The target is a ToxN/AbiQ family toxin from a type III toxin-antitoxin system of Lachnospiraceae. Its binding site is made largely of loops, which offer exposed backbone alongside aromatic and positively charged side chains.

Target sequence: MALSFYDIDKEYVKYLQEGERNERGFTRVPNIEYPRNLPKFTCGVVLDVHEYKYYVPVSSYKMQKPDNILINIESERYNKVKGSLRFNYMFPVPDECINERIIADDPNKILLNLEWKFCNENEIRIRNKAKQTYSKVINKVNPSIVNNSCDFKLLERLCAEYQKQC

The binder was a nanobody of 121 residues, starting from this sequence: QVQLQESGGGVVGPGGSLRLACAFSGRVSSSYLLAWFRQTPGEERDFVAAISSNGRHTSYGDFVEGRFTITRDNAKNTVNLQMNFLKPEDTADYYCAASDGNTLFPEDFYWGQGTQVTVSS

A model of the two together, with the target as the first chain:
Amino acid sequence: MALSFYDIDKEYVKYLQEGERNERGFTRVPNIEYPRNLPKFTCGVVLDVHEYKYYVPVSSYKMQKPDNILINIESERYNKVKGSLRFNYMFPVPDECINERIIADDPNKILLNLEWKFCNENEIRIRNKAKQTYSKVINKVNPSIVNNSCDFKLLERLCAEYQKQC
Amino acid sequence: QVQLQESGGGVVGPGGSLRLACAFSGRVSSSYLLAWFRQTPGEERDFVAAISSNGRHTSYGDFVEGRFTITRDNAKNTVNLQMNFLKPEDTADYYCAASDGNTLFPEDFYWGQGTQVTVSS
Repeated sequence: MALSFYDIDKEYVKYLQEGERNERGFTRVPNIEYPRNLPKFTCGVVLDVHEYKYYVPVSSYKMQKPDNILINIESERYNKVKGSLRFNYMFPVPDECINERIIADDPNKILLNLEWKFCNENEIRIRNKAKQTYSKVINKVNPSIVNNSCDFKLLERLCAEYQKQC
Repeated sequence: QVQLQESGGGVVGPGGSLRLACAFSGRVSSSYLLAWFRQTPGEERDFVAAISSNGRHTSYGDFVEGRFTITRDNAKNTVNLQMNFLKPEDTADYYCAASDGNTLFPEDFYWGQGTQVTVSS
């Protein structure tokens, strides 16, 4: 299945954030809106485990970290890193809580199309990074990756609970 | 309004120690997650440490390697960063940060002005 960009339902994101806060004292699930009406979006589905489909935030953060992939765009207009896929912040989302972001309708469609192209040219690498990050966190390979990532197993339980309430 | 003011930066030799402090006021309360970040010229801010609102949960950046300790005192409205075994690569501007709702994601933070730490012989 090809990668695409998605907006995530606001109430679902809040539900995940609150559940994670209640158990670990903080949440790694990002807010889905910037203060200036610039909605955050995700790339997915990057990982499908059991019945949980994962989406990874597309961020403007440009520093290389062990569990990100820098979005390098080389074109006549752009010739540098424009952001990153941040796999330690990925989270599961039910199908009823996603809306595909239509690139042609987006005010930043030129950049968004280049980012989409990058993601699909790197699909295998992106899916492998998602799988590796998931494995590191659930197997608790080291305390740093666990502390710096979403609690994937907790979020899966919350995802299942949210679906039952629908 | 949220106001954050760092102090305690300075110059220290390799292997030395510094204790950074951040005083906060306004709407920053016992419900906020508090954190430290650092920035070198030409780079983005990098995560150093965070402490949850009730103080029971901490998180540290990979490069900390057990050398730094974040603590908070909600009665005094302060957060501290004890930095030990300092290395030249720890030279940076250090920023105090606060997040409403205990969200540990940098784009959601209120930022202080920064305090310079220089580690040199």

All structures and binding effects described here were predicted, not measured. Numbering runs sequentially along each chain rather than following an antibody scheme.

In the starting model, most contacts came from the binder's third antigen-binding loop, CDR3. Its Asn102 and Leu104 made backbone hydrogen bonds with target Thr27, Phe105 lay against target Pro30 and Tyr89, and Asp108 formed a salt bridge with target Lys40. CDR1 and CDR2 met target Arg24 to Phe26, and the framework reached target Tyr61 and Ser144.

## Step 1: binder positions 102, 105 and 108

Glycine in place of Asn102, tyrosine in place of Phe105 and leucine in place of Asp108, compared with the starting design, produced looser predicted binding. These CDR3 changes removed a side chain resting on target Arg21, added a hydroxyl to the ring beside target Pro30, and took away the charge paired with target Lys40. The variant could not be placed reliably, no single change could be blamed, and the starting design was retained.

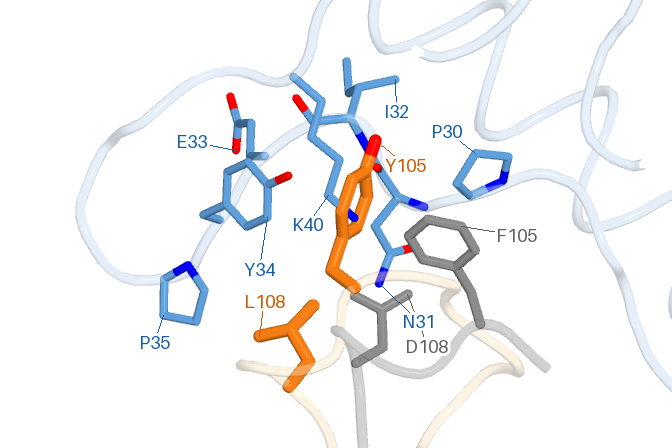
Tyrosine in place of Phe105 and leucine in place of Asp108, overlaid on the earlier pose, with old side chains gray, new ones orange and target residues, including Pro30, Asn31 and Lys40, blue. The close-ups each come from a single predicted structure, whose polar contacts are dashed; a bond that most other predictions lack is treated as absent in the text.

## Step 2: binder position 52

A CDR2 change, threonine in place of Ser52, strengthened predicted binding. Serine had only grazed target Gly25, whereas threonine rested against target Phe26. Its extra methyl group probably offered the ring some nonpolar surface. Although binder Asn102 lost its contact with target Arg21, this became the best design so far.

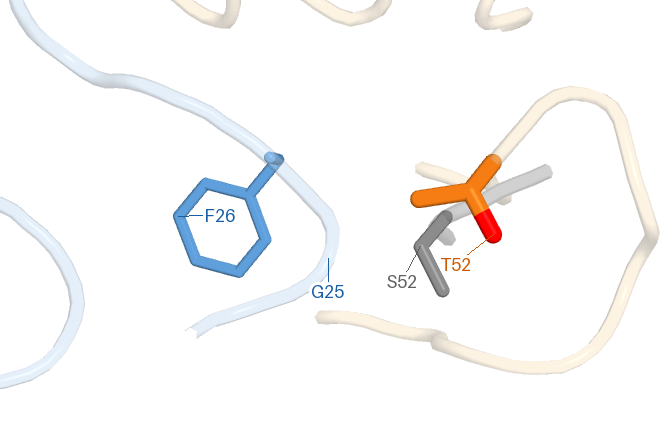
Threonine in place of Ser52, with target Gly25 and Phe26.

## Step 3: binder position 105

With valine in place of Phe105, predicted binding stayed about where it was. Valine kept the contacts with target Pro30 and Tyr89 and added target Arg28, suggesting that this spot did not require a ring. Nearby, binder Glu107 traded hydrogen bonding to target Ser60 for a salt bridge with target Arg86. The change was not kept.

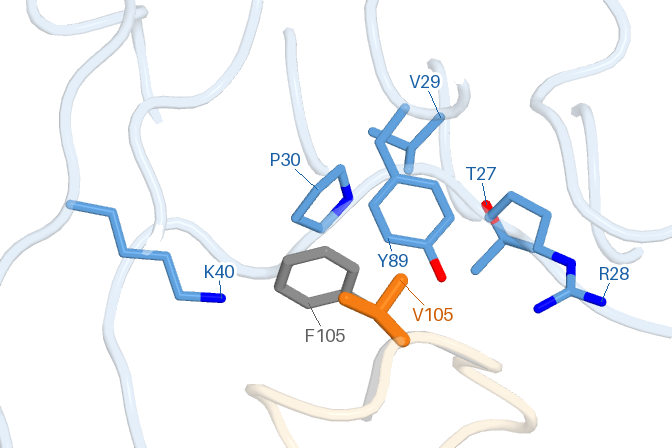
Valine in place of Phe105, with target Arg28, Pro30 and Tyr89.

## Step 4: binder position 108

According to the prediction, the variant with leucine in place of Asp108 bound far worse than the best design so far. Aspartate had hydrogen-bonded to target Asn31 and paired with target Lys40. Leucine is similar in shape but can do neither, so the loss of these polar contacts was the likely cause. The variant had no dependable pose and was dropped.

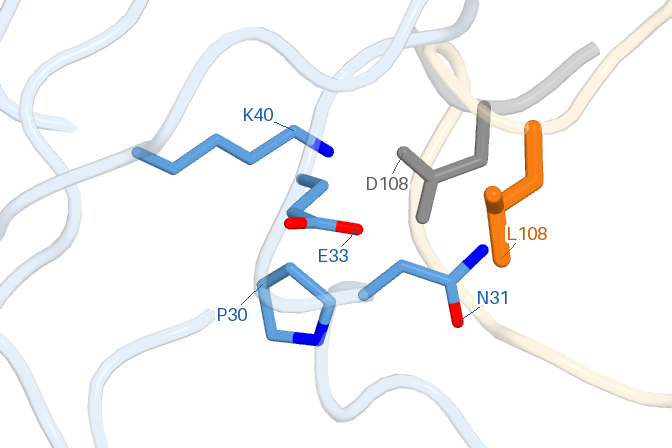
Leucine in place of Asp108, overlaid on the earlier pose beside target Asn31 and Lys40.

## Step 5: binder positions 101, 104 and 105

The expected effect on affinity of phenylalanine in place of Gly101, isoleucine in place of Leu104 and tyrosine in place of Phe105 was strongly detrimental. Gly101 had bonded through its backbone to target Arg21, Leu104 had lain against target Phe26 and Arg28, and Phe105 against target Pro30 and Tyr89. New bulk or branching may have distorted this closely fitted loop, but the modelled complex was too uncertain to tell. None was kept.

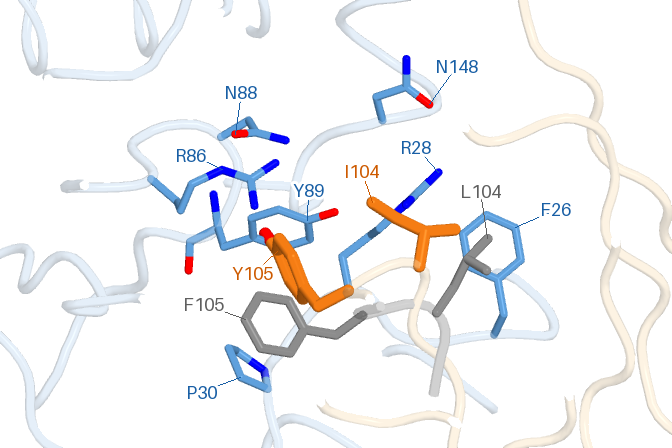
Isoleucine in place of Leu104 and tyrosine in place of Phe105, overlaid on the earlier pose beside target Phe26, Arg28, Pro30 and Tyr89.

## Step 6: binder positions 52 and 104

Asparagine in place of Thr52 and tryptophan in place of Leu104, compared with the best design so far, produced much looser predicted binding. Both original residues had touched target Phe26, so the surroundings of that ring were altered from CDR2 and CDR3 at once. With no reliable structure, the contacts did not explain the loss, and the pair was set aside.

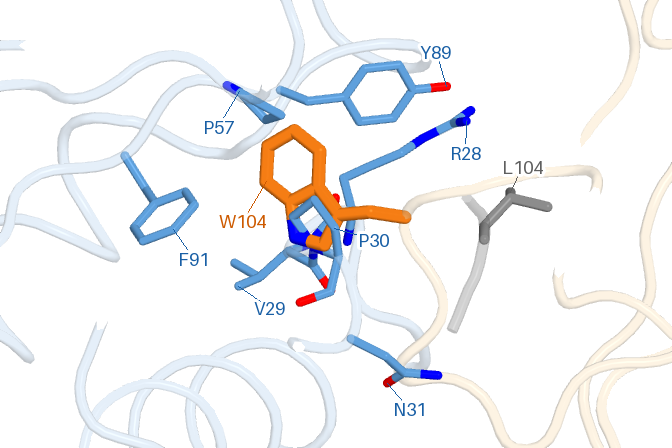
Tryptophan in place of Leu104, overlaid on the earlier pose with target Arg28, Pro30 and Tyr89.

## Step 7: binder positions 104, 105 and 107

A set of CDR3 changes, tryptophan in place of Leu104, valine in place of Phe105 and aspartate in place of Glu107, strengthened predicted binding. Tryptophan preserved leucine's contacts with target Phe26 and Arg28 and its backbone bond to target Thr27, while valine again added target Arg28. The shorter Asp107 kept a hydrogen bond to target Ser59, gave up those to target Ser60 and Tyr61, and instead leaned on Tyr61 and paired with target Arg86.

Elsewhere, the salt bridge to target Lys65 passed from framework Asp46 to Glu44, and hydrogen bonds to target Ser144 and Asn147 disappeared. Tryptophan's broad ring suits aromatic and arginine neighbours, and the contrast with step 6 suggested that its value depended on the accompanying residues, perhaps the smaller one at 105. All three changes were carried forward, with the credit unassigned.

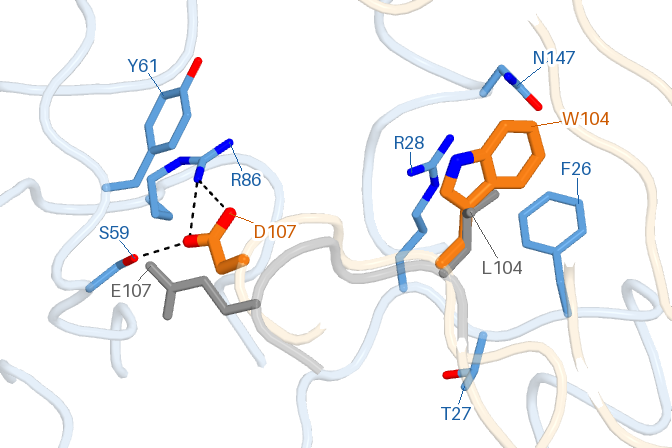
Tryptophan in place of Leu104 and aspartate in place of Glu107, with target Phe26, Arg28, Ser59, Tyr61 and Arg86.

## Step 8: binder positions 107 and 108

With proline in place of Asp107 and leucine in place of Asp108, predicted binding went down sharply. This removed the acidic partners of target Arg86 and Lys40, and no convincing pose remained. Leucine at 108 had already been damaging alone, so proline's share was unclear. Both aspartates stayed.

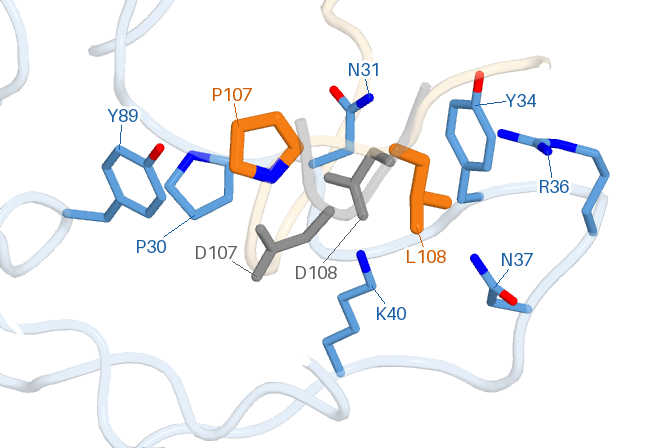
Proline in place of Asp107 and leucine in place of Asp108, overlaid on the earlier pose with target Asn31, Tyr34 and Lys40.

## Step 9: binder position 103

The variant with tyrosine in place of Thr103 was predicted to bind far worse than the best design so far. Threonine had sat against target Thr27 and hydrogen-bonded to target Arg21. Its neighbours on both sides were bonded to the target's backbone, which may have left little room for a ring. The variant's placement was uncertain, and threonine stayed.

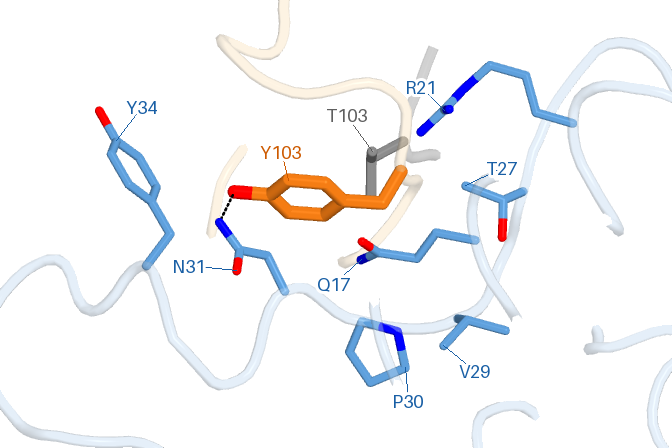
Tyrosine in place of Thr103, with target Gln17, Arg21, Thr27 and Asn31.

## Step 10: binder positions 100 and 102

The computed effect on affinity of proline in place of Asp100 and phenylalanine in place of Asn102 was severely detrimental. Asp100 had only brushed target Arg21, but Asn102 had touched target Phe26 and bonded to the backbone of target Thr27. Either proline's rigidity or phenylalanine's bulk could have upset that pairing. No trustworthy structure emerged, and both were discarded.

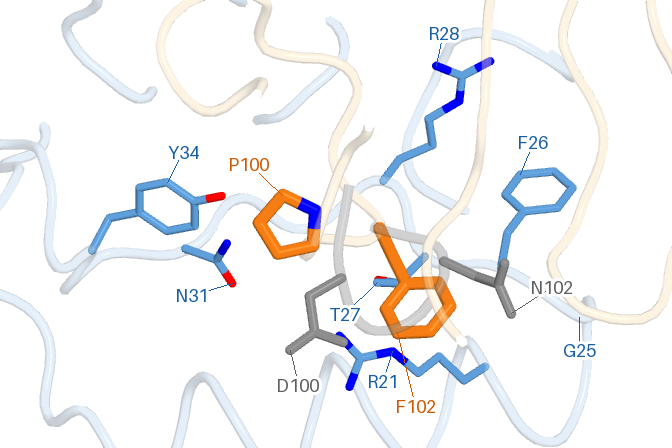
Proline in place of Asp100 and phenylalanine in place of Asn102, overlaid on the earlier pose with target Arg21, Phe26 and Thr27.

## Step 11: binder positions 52 and 102

Asparagine in place of Thr52 and aspartate in place of Asn102, compared with the best design so far, produced much tighter predicted binding. Asn52 exchanged threonine's contact with target Phe26 for a hydrogen bond to the backbone of target Gly25. Asp102 kept the contacts with target Phe26 and Thr27 and also settled against target Arg21, which lost its hydrogen bond to binder Thr103.

Adding negative charge beside an arginine without adding bulk plausibly helped, as might the new hydrogen bond, but neither change was tested alone. Asparagine at 52 had also been in the losing pair of step 6, so context seemed to matter. Both changes were carried forward.

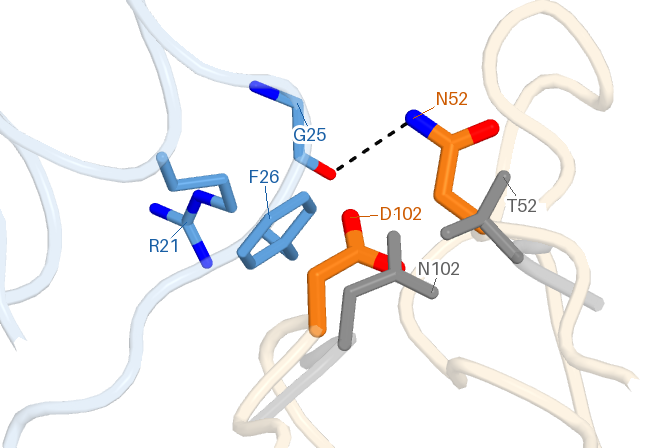
Asparagine in place of Thr52 and aspartate in place of Asn102, with target Arg21, Gly25 and Phe26.

## Step 12: binder positions 59 and 103

Changes in CDR2 and CDR3, arginine in place of binder Ser59 and phenylalanine in place of Thr103, greatly weakened predicted binding. The serine had scarcely reached target Asn147, while Thr103 had rested on target Thr27. The variant could not be positioned with confidence and was dropped. A ring at 103 echoed step 9, though extra positive charge near this basic site might also have hurt.

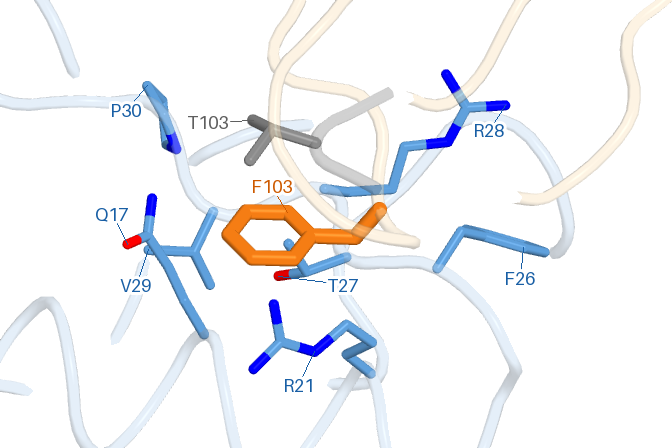
Phenylalanine in place of Thr103, overlaid on the earlier pose with target Gln17, Arg21 and Thr27.

## Step 13: binder position 102

With tryptophan in place of Asp102, predicted binding fell steeply. Aspartate had fitted against target Arg21 and Phe26 while its backbone paired with target Thr27. Tryptophan removed the charge and added considerable bulk, and without a reliable pose these possible causes could not be separated. Aspartate stayed.

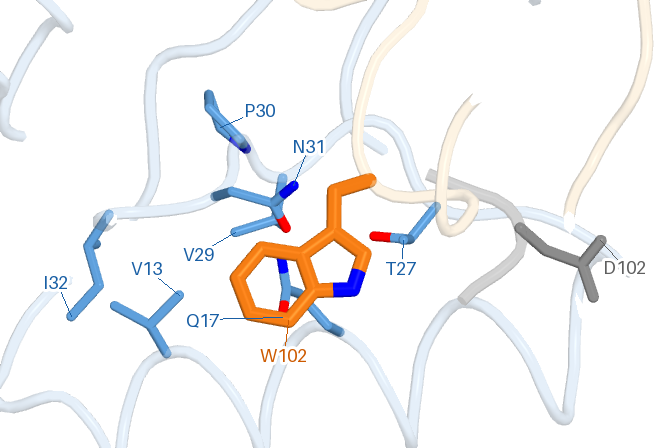
Tryptophan in place of Asp102, overlaid on the earlier pose with target Gln17, Thr27 and Val29.

## Step 14: binder positions 52 and 103

According to the prediction, the variant with glycine in place of Asn52 and alanine in place of Thr103 bound far worse than the best design so far. Glycine removed the side chain bonded to target Gly25, and alanine trimmed the one against target Thr27. Either loss might have loosened the fit, but the new arrangement was unresolved. Neither was kept.

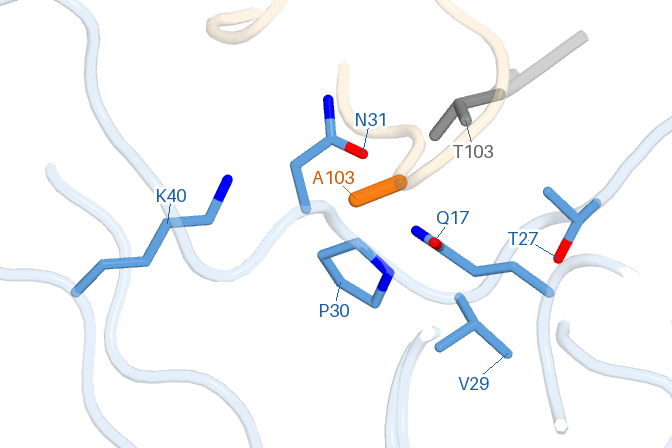
Alanine in place of Thr103, overlaid on the earlier pose with target Thr27, Val29 and Asn31.

## Step 15: binder position 108

The expected effect on affinity of arginine in place of Asp108 was strongly detrimental. Aspartate had bonded to the backbone of target Asn31 and paired with target Lys40, which arginine would probably repel. No dependable pose was found, and aspartate stayed. Together with step 4, this pointed to a need for negative charge here.

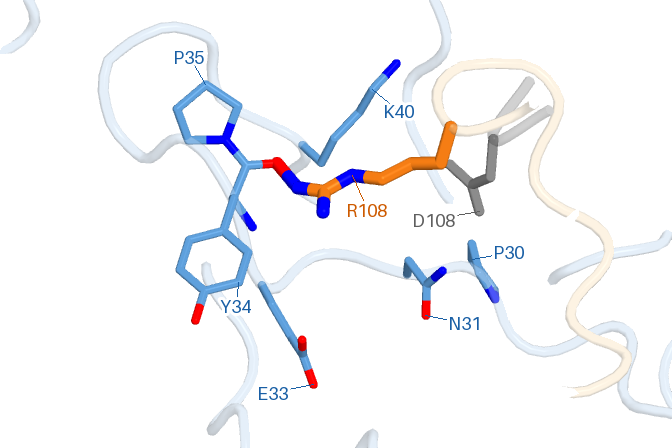
Arginine in place of Asp108, with target Asn31, Glu33 and Lys40.

## Step 16: binder positions 52 and 101

Threonine in place of Asn52 and proline in place of Gly101, compared with the best design so far, produced much looser predicted binding. The original residues had hydrogen-bonded to target Gly25 and Arg21, respectively. Since threonine had been tolerated earlier, proline's restricted backbone was the likelier cause, though it was not isolated and the variant's contacts were uncertain. The pair was dropped.

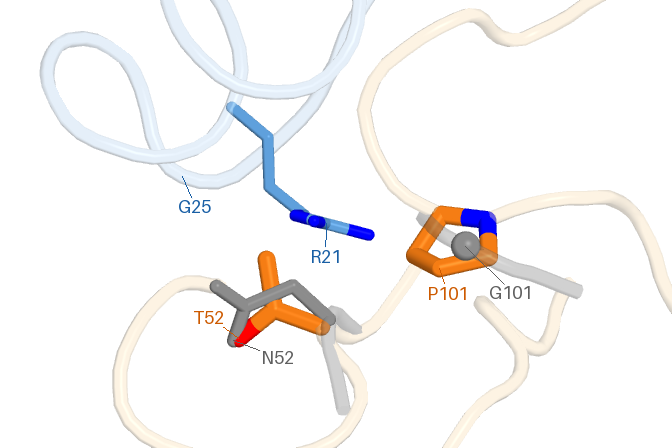
Threonine in place of Asn52 and proline in place of Gly101, overlaid on the earlier pose with target Arg21 and Gly25.

## Step 17: binder position 103

A change of polarity in CDR3, valine in place of Thr103, strengthened predicted binding. Valine stayed against target Thr27 and also reached target Asn31. It has threonine's branched shape with a methyl group for the hydroxyl, so it probably filled the same space with better nonpolar contact. This became the best design so far.

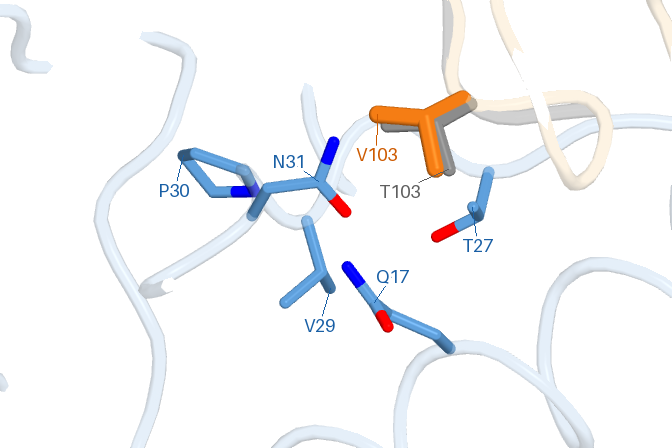
Valine in place of Thr103, with target Thr27, Val29 and Asn31.

## Step 18: binder positions 103 and 105

With threonine in place of Val103 and phenylalanine in place of Val105, predicted binding went down. Threonine gained contact with target Pro30 and a hydrogen bond to target Asn31, while phenylalanine lost valine's contact with target Arg28. Binder Gly101 and Asp108 also gained hydrogen bonds, but the salt bridges that binder Glu44 and Asp102 had by then made with target Lys65 and Arg21 were lost. Those losses may have outweighed the gains, and both valines stayed.

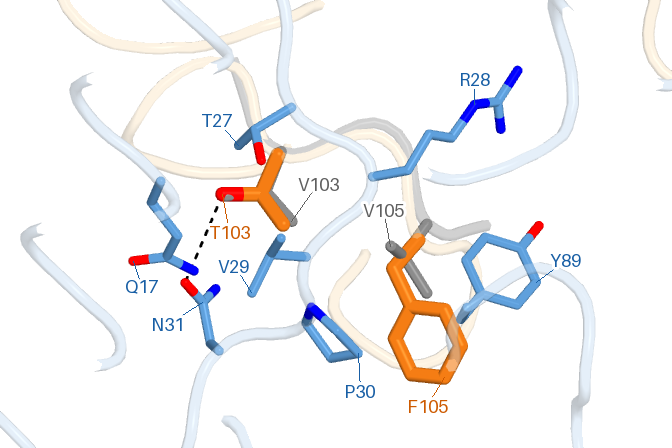
Threonine in place of Val103 and phenylalanine in place of Val105, with target Thr27, Arg28, Pro30, Asn31 and Tyr89.

## The resulting design and the target's preferences

The best design overall came from step 17 and was predicted, with a confidently modelled interface, to bind far better than the start. It differed by Asn52, Asp102, Val103, Trp104, Val105 and Asp107.

Final sequence: QVQLQESGGGVVGPGGSLRLACAFSGRVSSSYLLAWFRQTPGEERDFVAAINSNGRHTSYGDFVEGRFTITRDNAKNTVNLQMNFLKPEDTADYYCAASDGDVWVPDDFYWGQGTQVTVSS

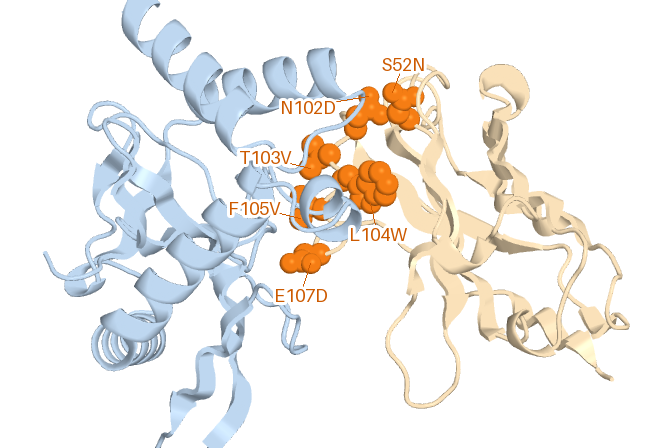
The whole final complex, with the target pale blue, the binder pale orange and side chains that differ from the start as orange spheres.

The predictions favored a CDR3 whose backbone at 102 and 104 pairs with target Thr27, supported by acidic side chains facing basic ones: binder Asp102 with target Arg21, Asp107 with target Arg86, Asp108 with target Lys40, and framework Glu44 with target Lys65. The evidence was most direct at 108, where both leucine and arginine were very costly on their own.

Between the CDR3 acids, they favored nonpolar residues of suitable size: compact valine at 103 against target Thr27 and Asn31, tryptophan at 104 against target Phe26 and Arg28, and valine at 105 against target Arg28, Pro30 and Tyr89. In CDR2, they favored asparagine at 52, bonded to the backbone of target Gly25. Asn52 and Trp104 each appeared in both winning and losing combinations, so they are best kept with their final neighbours.

The predictions disfavored losing the acid at 108 and placing aromatic rings at 102 or 103. Replacing Gly101, introducing proline into CDR3, and shrinking 52 and 103 together also fared poorly, though these were tested only in combinations.